# Editing a minibinder against a C40 family peptidase

Our target is a C40 family peptidase from Enterobacterales.

Target sequence: MSKFYSKWKGVKYKWGGTSMAGIDCSAFTREAFKKLHISLPRTTTEQIKHGTEVQKSNLKIGDLVFFKTTPQQRHVGIYVGNGKFMHASSSKGVTISSLDNPYWVEHYELSKRITS

Starting minibinder: GEMMSMEEFLELMREMMRENPGRYSKYYEEMLKAFENGDYEELLEKLIEEDEEYDEDFLLFIATVAIYLNRNS

In silico complex, binder last:
């Protein structure tokens, strides 16, 4: 009973009527852009093809940041300033992490600015 | 590629707040102030510097503010 309530109590308060429970990284970025009527494709492999590449030193709040976490897996987040990015992590859910963290430094791939 | 106007963005934010006011009660007043006077950059800096765990719906809101600022900077 309590597990059932925990599962459902969050559904109604999820932002924009979309459940964030178990959301993956590219679904999160897609949902965030959708709130502003900006369409992104569903997968990281397609999202990385959108926009204009931006050097890490020229990041602006709202740019997409991409990582190759394994040779077969890409991860994406949204830069939120002060060396930090927001992303849906499989281990932590939606969270904020640092681009200066050694793990994220090692796996950094590129960044994209979505212009239209 | 339509870009959301400031008026449309504010209405989206108000609608999100109306649907779920209790979930964001901790930050509700600060969000309303940002909506009224447009101090979104200051709000973002404060929230990111605090290094707190936020609920996922509030983080989605912050992400949308970040994207809005990107498009209108």
């Amino acid at each position: 009973m309590s597990k059932f309530y925990s599962k459902w109590k969050g559904v109604k308060y999820k932002w924009g009527g979309t459940s964030m429970a178990g959301i993956d990284c590219s679904a999160f970025t897609r949902e965030a852009f959708k709130k502003l009527h900006i369409s992104l494709p569903r997968t990281t492999t397609e999202q990385i093809k959108h926009g204009t590449e931006v050097q890490k030193s020229n990041l602006k709040i709202g740019d997409l940041v991409f990582f190759k976490t394994t040779p077969q897996q890409r991860h994406v987040g949204i830069y939120v300033g002060n060396g930090k990015f927001m992303h849906a992590s499989s281990s932590k859910g939606v969270t904020i992490s640092s681009l200066d963290n050694p793990y994220w430094v090692e796996h950094y791939e590129l960044s994209k600015r979505i212009t239209s | 590629g339509e870009m959301m106007s400031m008026e449309e963005f504010l209405e989206l934010m108000r609608e999100m707040m109306r649907e779920n006011p209790g979930r964001y009660s901790k930050y509700y007043e600060e969000m309303l102030k940002a909506f009224e006077n447009g101090d979104y950059e200051e709000l973002l800096e404060k929230l990111i510097e605090e290094d707190e765990e936020y609920d996922e719906d509030f983080l989605l809101f912050i992400a949308t503010v970040a994207i809005y600022l990107n498009r209108n900077s």

Every structure and outcome here is computed, and none has been tested at the bench.

## N20D/I67M

We begin with N20D/I67M, which is predicted to impair binding severely. Binder Asn20, in a loop, has no steady contact, whereas Ile67 in helix 4 rests against the target's Ala32, Phe33 and Leu36. Methionine may fit there poorly, but the variant cannot be placed reliably, so we cannot separate the edits.

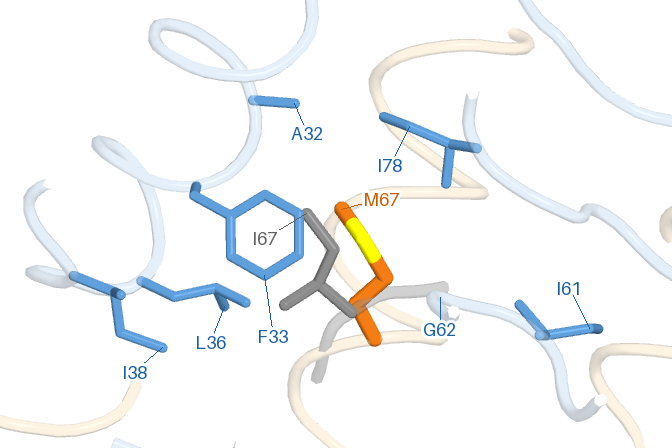
I67M near target Ala32, Phe33 and Leu36, with the old side chain gray, the new one orange and the target's residues blue. Throughout, dashed lines are the polar contacts of just the one model drawn; the text follows the consensus of the predictions, so the two can differ.

## A66N/N70H

With A66N/N70H, predicted binding is greatly reduced. In helix 4, Ala66 grazes the target, while Asn70 hydrogen-bonds to the target's Asp63 and Ile61 backbone. No trustworthy complex emerges; perhaps the larger side chains crowd this spot.

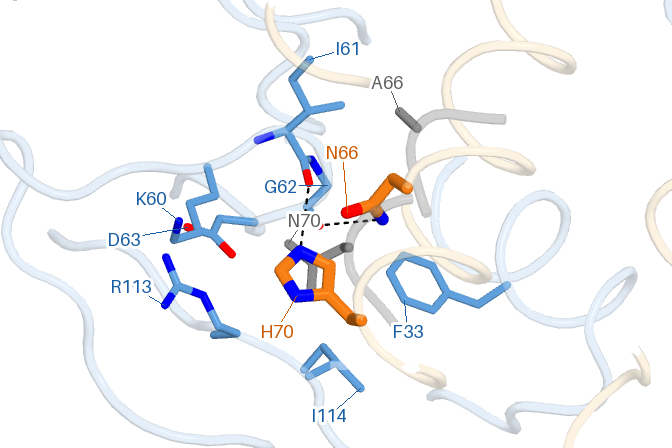
N70H and A66N near target Ile61, Gly62 and Asp63.

## M4K/F9D/I67S

M4K/F9D/I67S is far inferior by the score. The binder's Met4 (loop), Phe9 (helix 1) and Ile67 all cover target Leu36. Charged and polar replacements plausibly spoil that hydrophobic cover, though the variant's placement is too uncertain to tell. We still have our starting sequence.

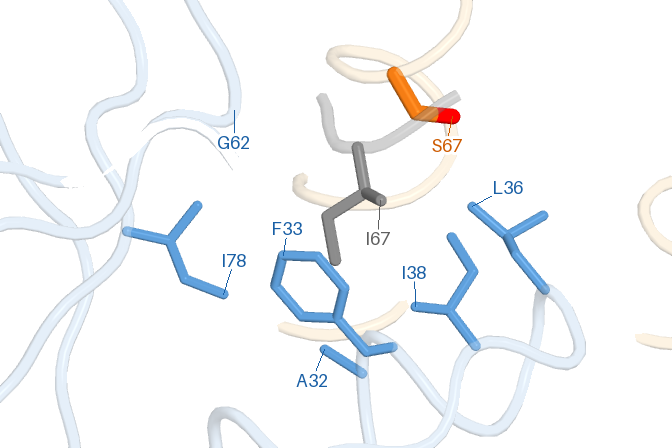
I67S, laid onto the earlier pose, near target Ala32, Phe33 and Leu36.

## T64V

T64V is expected to enhance affinity. Thr64 in helix 4 only brushes the target's Ala32, Lys35 and Leu36; valine packs against them and Trp15. Trading a hydroxyl for a methyl keeps the shape and probably suits these largely nonpolar surroundings. This variant becomes the parent sequence, on which we make further edits.

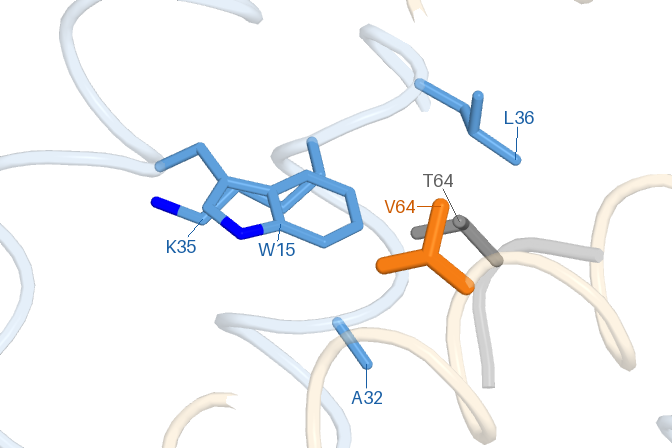
T64V with target Trp15, Ala32, Lys35 and Leu36.

## E56D/L60F

Next, E56D/L60F is predicted to strengthen binding. The binder shifts, and in helix 4, Asp56 adds target Val94 to glutamate's contact with Met20. Leu60 lies on the target's Phe28 and Ala32; phenylalanine also reaches Trp15, Met20, Glu31 and Lys35. The broad ring may fill this surface better, although either edit could contribute. We keep both.

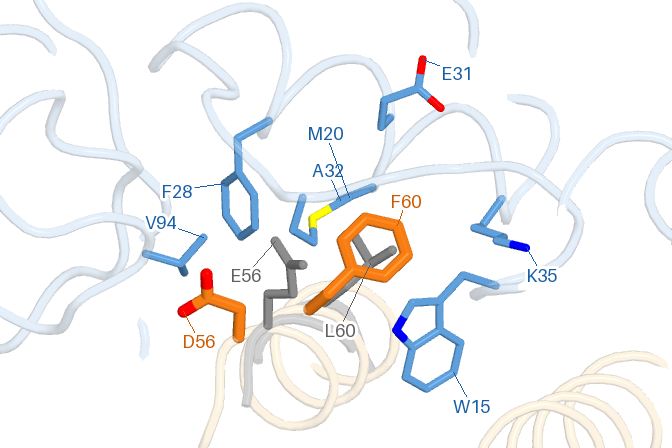
L60F and E56D with target Met20, Phe28, Ala32 and Val94.

## N70Q

N70Q is predicted to weaken binding. Glutamine retains asparagine's hydrogen bonds to target Ile61 and Asp63 and also touches Arg113. However, the binder moves, and its Glu49 loses a salt bridge to target Lys84. The longer side chain may hold its bonds only by displacing the binder, so Asn70 stays.

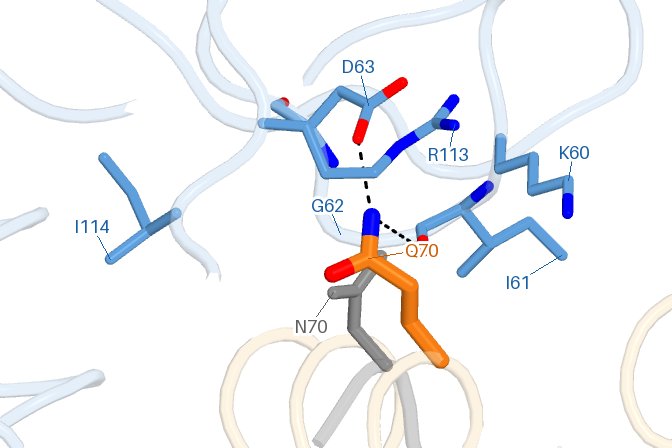
N70Q with target Ile61, Asp63 and Arg113.

## E41V

After E41V, predicted binding is essentially unchanged. Glu41 in helix 3 leans on target Ile61, which valine hardly reaches, and the binder shifts. That contact appears dispensable, but we gain nothing and keep the parent sequence.

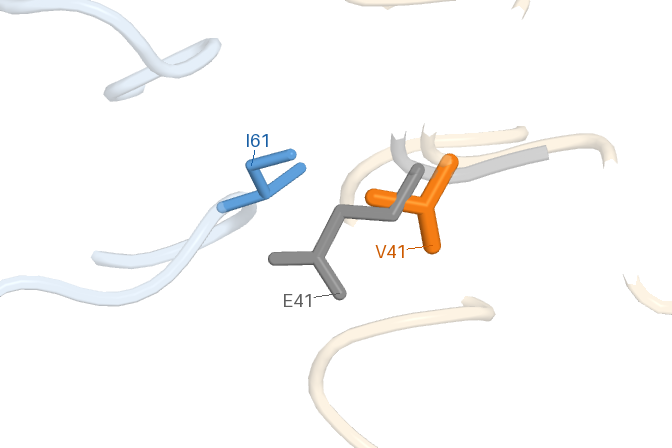
E41V beside target Ile61.

## F60W

F60W is expected to reduce affinity. Tryptophan keeps most of phenylalanine's partners and hydrogen-bonds to the backbone of target Thr18. Yet the binder repositions, and its Met4 and Phe9 leave target Leu36. The larger ring seems to win local contacts at a cost elsewhere, and we retain Phe60.

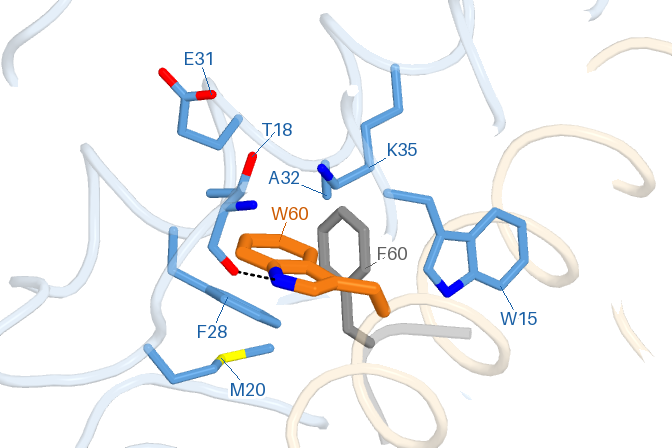
F60W with target Thr18, Met20, Phe28 and Ala32.

## E53D/R71Q

E53D/R71Q is superior by the score. Binder position 53, in helix 3, makes no lasting contact either way. In helix 4, Gln71 keeps arginine's contact with target Ile38 and its hydrogen bond to the Ile114 backbone, but loses Thr115. These contacts do not explain the gain. Both edits enter the parent sequence.

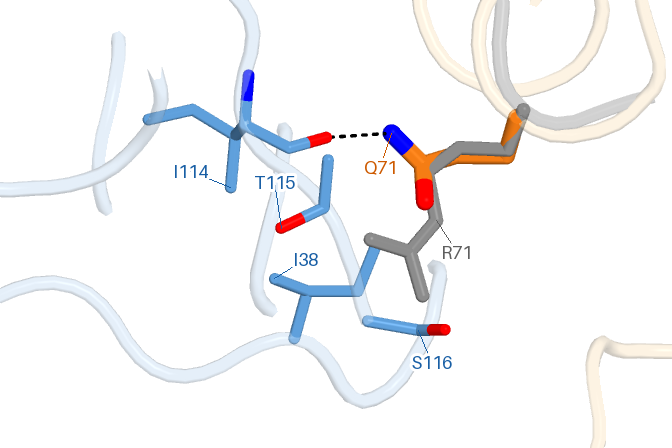
R71Q with target Ile38, Ile114 and Thr115.

## L32I/D57N/S73Q

L32I/D57N/S73Q is predicted to improve binding substantially. Binder position 32, in helix 2, stays off the interface, and position 57 in helix 4 still just skims target Met20. At the binder's tail, Gln73 packs against target Lys60, which serine scarcely touches, and the Glu49 bridge to target Lys84 is regained. These modest changes hardly account for so large a gain; we carry all three edits forward.

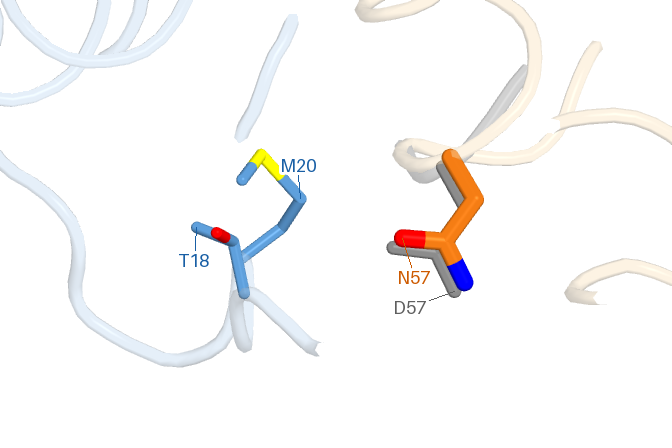
D57N near target Thr18 and Met20.

## D56V

D56V leaves predicted binding about the same. Valine still meets the target's Met20 and Val94 as the binder shifts, but cannot make aspartate's hydrogen bond to the Val94 backbone. Nonpolar packing may compensate. Asp56 remains.

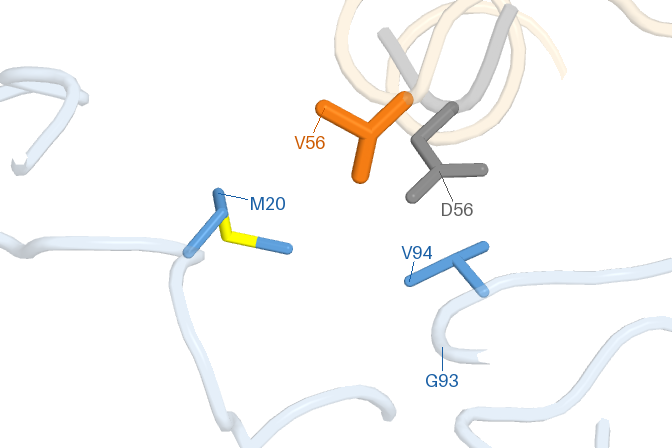
D56V with target Met20 and Val94.

## E49W/L59V/A66Q

For E49W/L59V/A66Q, predicted binding is sharply reduced. In helix 3, Trp49 exchanges the salt bridge to target Lys84 for contact with Asn82. In helix 4, Val59 loses leucine's hold on the target's Met86, Val94 and Ile96, while Gln66 presses on Ile61, and the binder moves. Lost hydrophobic packing is one plausible cause, and we discard the variant.

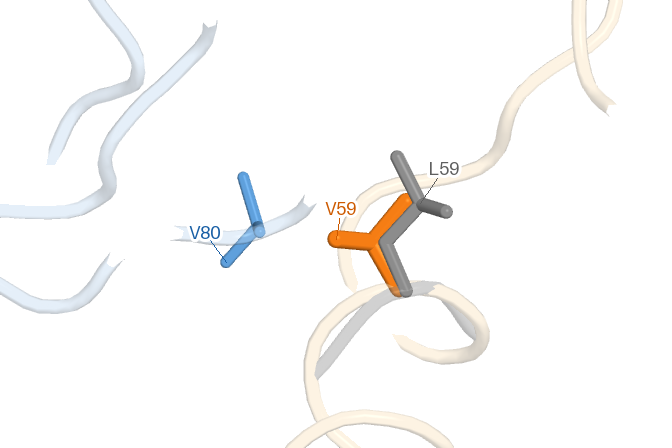
L59V near target Val80, with the old binder laid onto the new pose.

## F9W/E19L/I48Y

F9W/E19L/I48Y is expected to reduce affinity considerably. In helix 1, Trp9 abandons target Leu36, and Leu19 loses a faint contact with target Lys35. In helix 3, Tyr48 keeps isoleucine's partners and adds a hydrogen bond to the target's Val80 backbone. Binder Met4 also leaves Leu36, so uncovering that leucine may outweigh the new bond. The parent sequence stands.

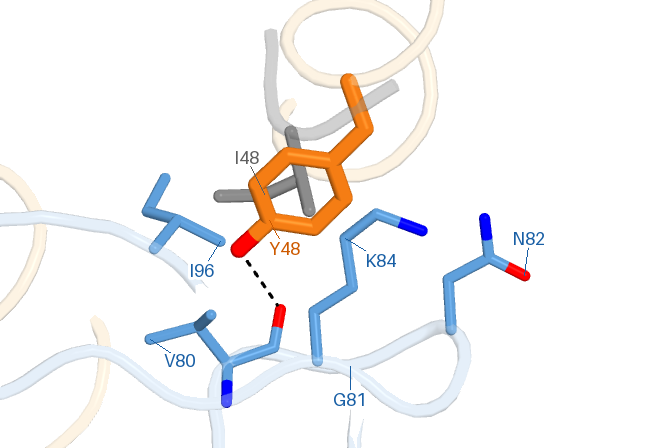
I48Y with target Val80, Asn82, Lys84 and Ile96.

## A63R/Q71N

A63R/Q71N is predicted to weaken binding greatly. Ala63 in helix 4 sits against target Phe28, where a long, charged arginine probably finds little room. Asparagine at 71 might also fall short of glutamine's hydrogen-bond partners, target Ile114 and Ser116. Without a dependable model of the complex, both ideas remain guesses, and neither edit stays.

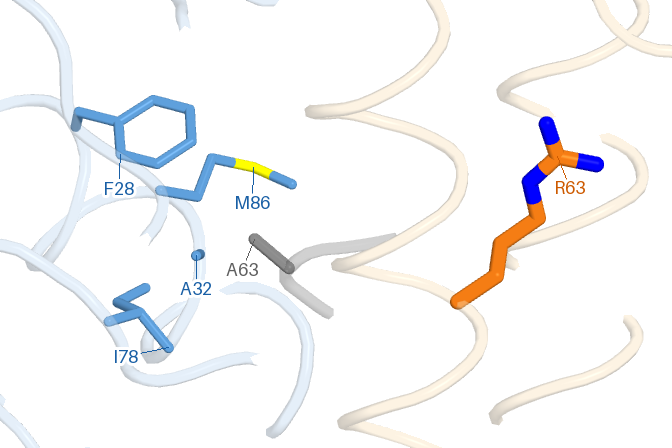
A63R, laid onto the earlier pose, near target Phe28, Ala32, Ile78 and Met86.

## F9M/L47M/D51A

F9M/L47M/D51A is expected to enhance affinity. Met9 preserves phenylalanine's contact with target Leu36. In helix 3, position 47 stays off the interface, while Ala51 gains a contact with target Ile96 that aspartate lacks. Removing a charge beside that hydrophobic residue may help, even as the bridge to target Lys84 disappears. The three edits join the parent sequence together.

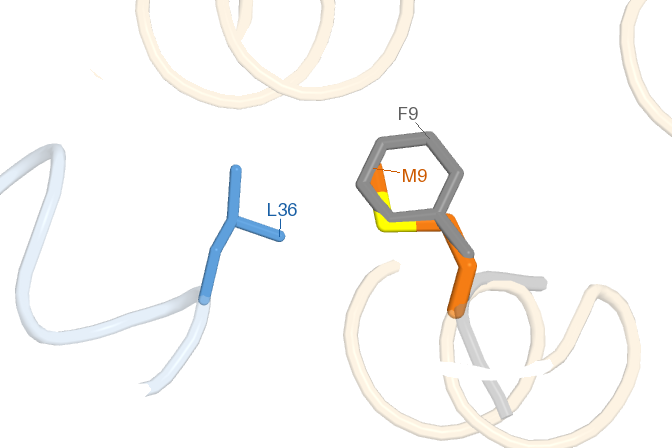
F9M beside target Leu36.

## N20L/N57F/I67W

N20L/N57F/I67W is much inferior by the score and is set aside. Binder Asn20 and Asn57 have little or no contact, so suspicion falls on tryptophan overfilling Ile67's place against the target's Ala32, Phe33 and Leu36. The model finds no convincing arrangement that could confirm this.

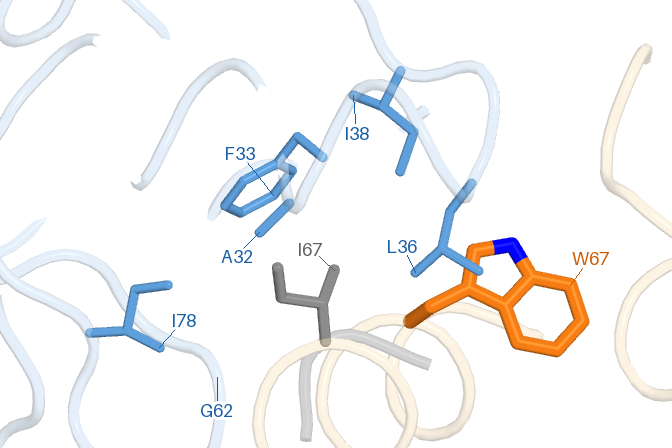
I67W, laid onto the earlier pose, near target Ala32, Phe33 and Leu36.

## E45H/I62A/N70E

E45H/I62A/N70E is predicted to impair binding heavily. The binder shifts, position 45 in helix 3 moves from target Ile61 to Asn82, and Ala62 in helix 4 largely loses isoleucine's contact with target Met86. Glu70 forms a salt bridge with target Arg113, but loses the Ile61 hydrogen bond and brings negative charge close to target Asp63. Repulsion and poorer packing may both matter; we keep none of these edits.

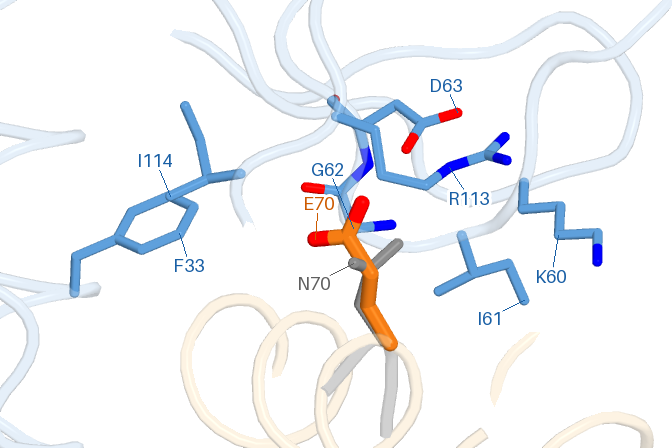
N70E with target Ile61, Asp63 and Arg113.

## M16T/D56M/F60M

With M16T/D56M/F60M, predicted binding is reduced. Thr16 in helix 1 loses a slight touch on target Lys35, and Met56 contacts target Val94 without aspartate's hydrogen bond. Met60 keeps only the target's Phe28 and Ala32. Since valine is tolerated at 56, losing the ring's coverage seems the likelier cause. We return to the parent sequence.

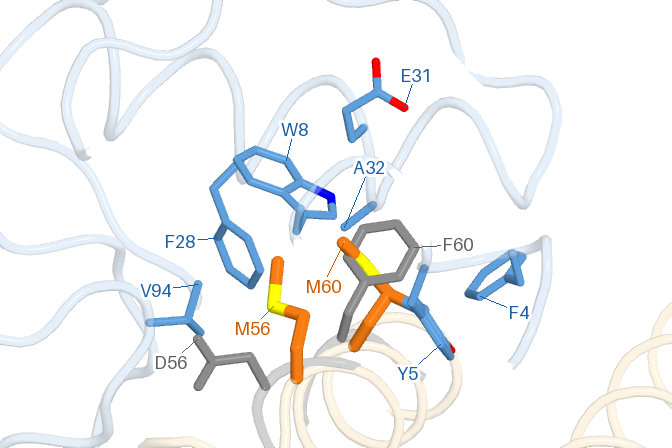
F60M and D56M with target Phe28, Ala32 and Val94.

## M3T/M4L

M3T/M4L is roughly level by the score. In the binder's opening loop, Thr3 newly brushes target Ser116, while Leu4 keeps methionine's contact with target Leu36 and adds His37. Either hydrophobic side chain seems adequate at position 4, and we do not adopt the edits.

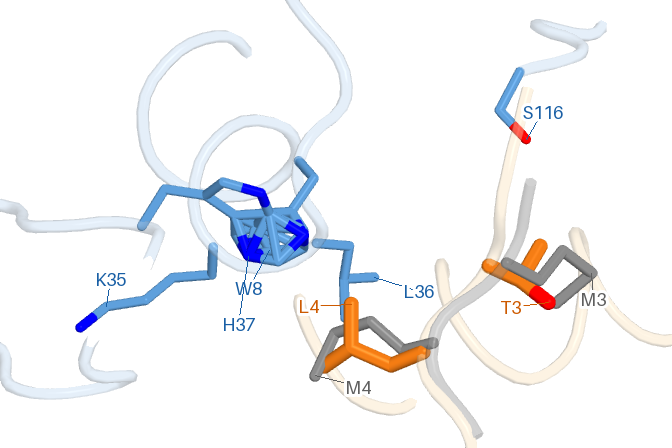
M4L and M3T with target Leu36, His37 and Ser116.

## What the predictions favor

The best design carries F9M/L32I/L47M/D51A/E53D/E56D/D57N/L60F/T64V/R71Q/S73Q. It is far superior to the start by the score, and its interface is modelled with confidence.

Final sequence: GEMMSMEEMLELMREMMRENPGRYSKYYEEMIKAFENGDYEELLEKMIEEAEDYDDNFLFFIAVVAIYLNQNQ

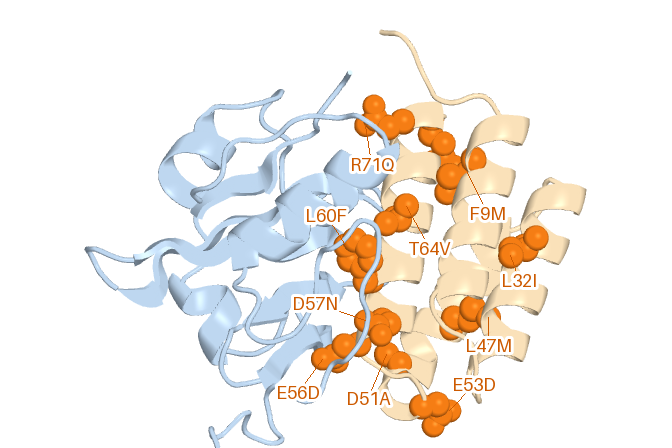
The final complex, with the target pale blue, the binder pale orange and side chains that differ from the start as orange spheres.

The predictions favor a binder whose helix 4 lays well-sized hydrophobic side chains along the target's Phe28, Ala32, Phe33 and Leu36. That means phenylalanine rather than tryptophan at 60, valine at 64, and probably alanine at 63 and isoleucine at 67. The binder's Met4, Met9 and Tyr68 complete the cover over Leu36. Its Ile48, Ala51, Leu59 and Ile62 meet a neighboring nonpolar patch formed by target Val80, Met86, Val94 and Ile96.

At the end of helix 4, neutral amides are favored: Asn70 for target Ile61 and Asp63, and Gln71 for target Ile114 and Ser116. Binder positions 41 and 56 appear more tolerant.

The predictions argue against lengthening residue 70 or enlarging the ring at 60. More tentatively, because those edits come in groups, they discourage charge on the hydrophobic face, extra bulk at 63, 66 or 67, and smaller side chains at 59 or 62. A new hydrogen bond is unlikely to pay if the existing packing has to give way.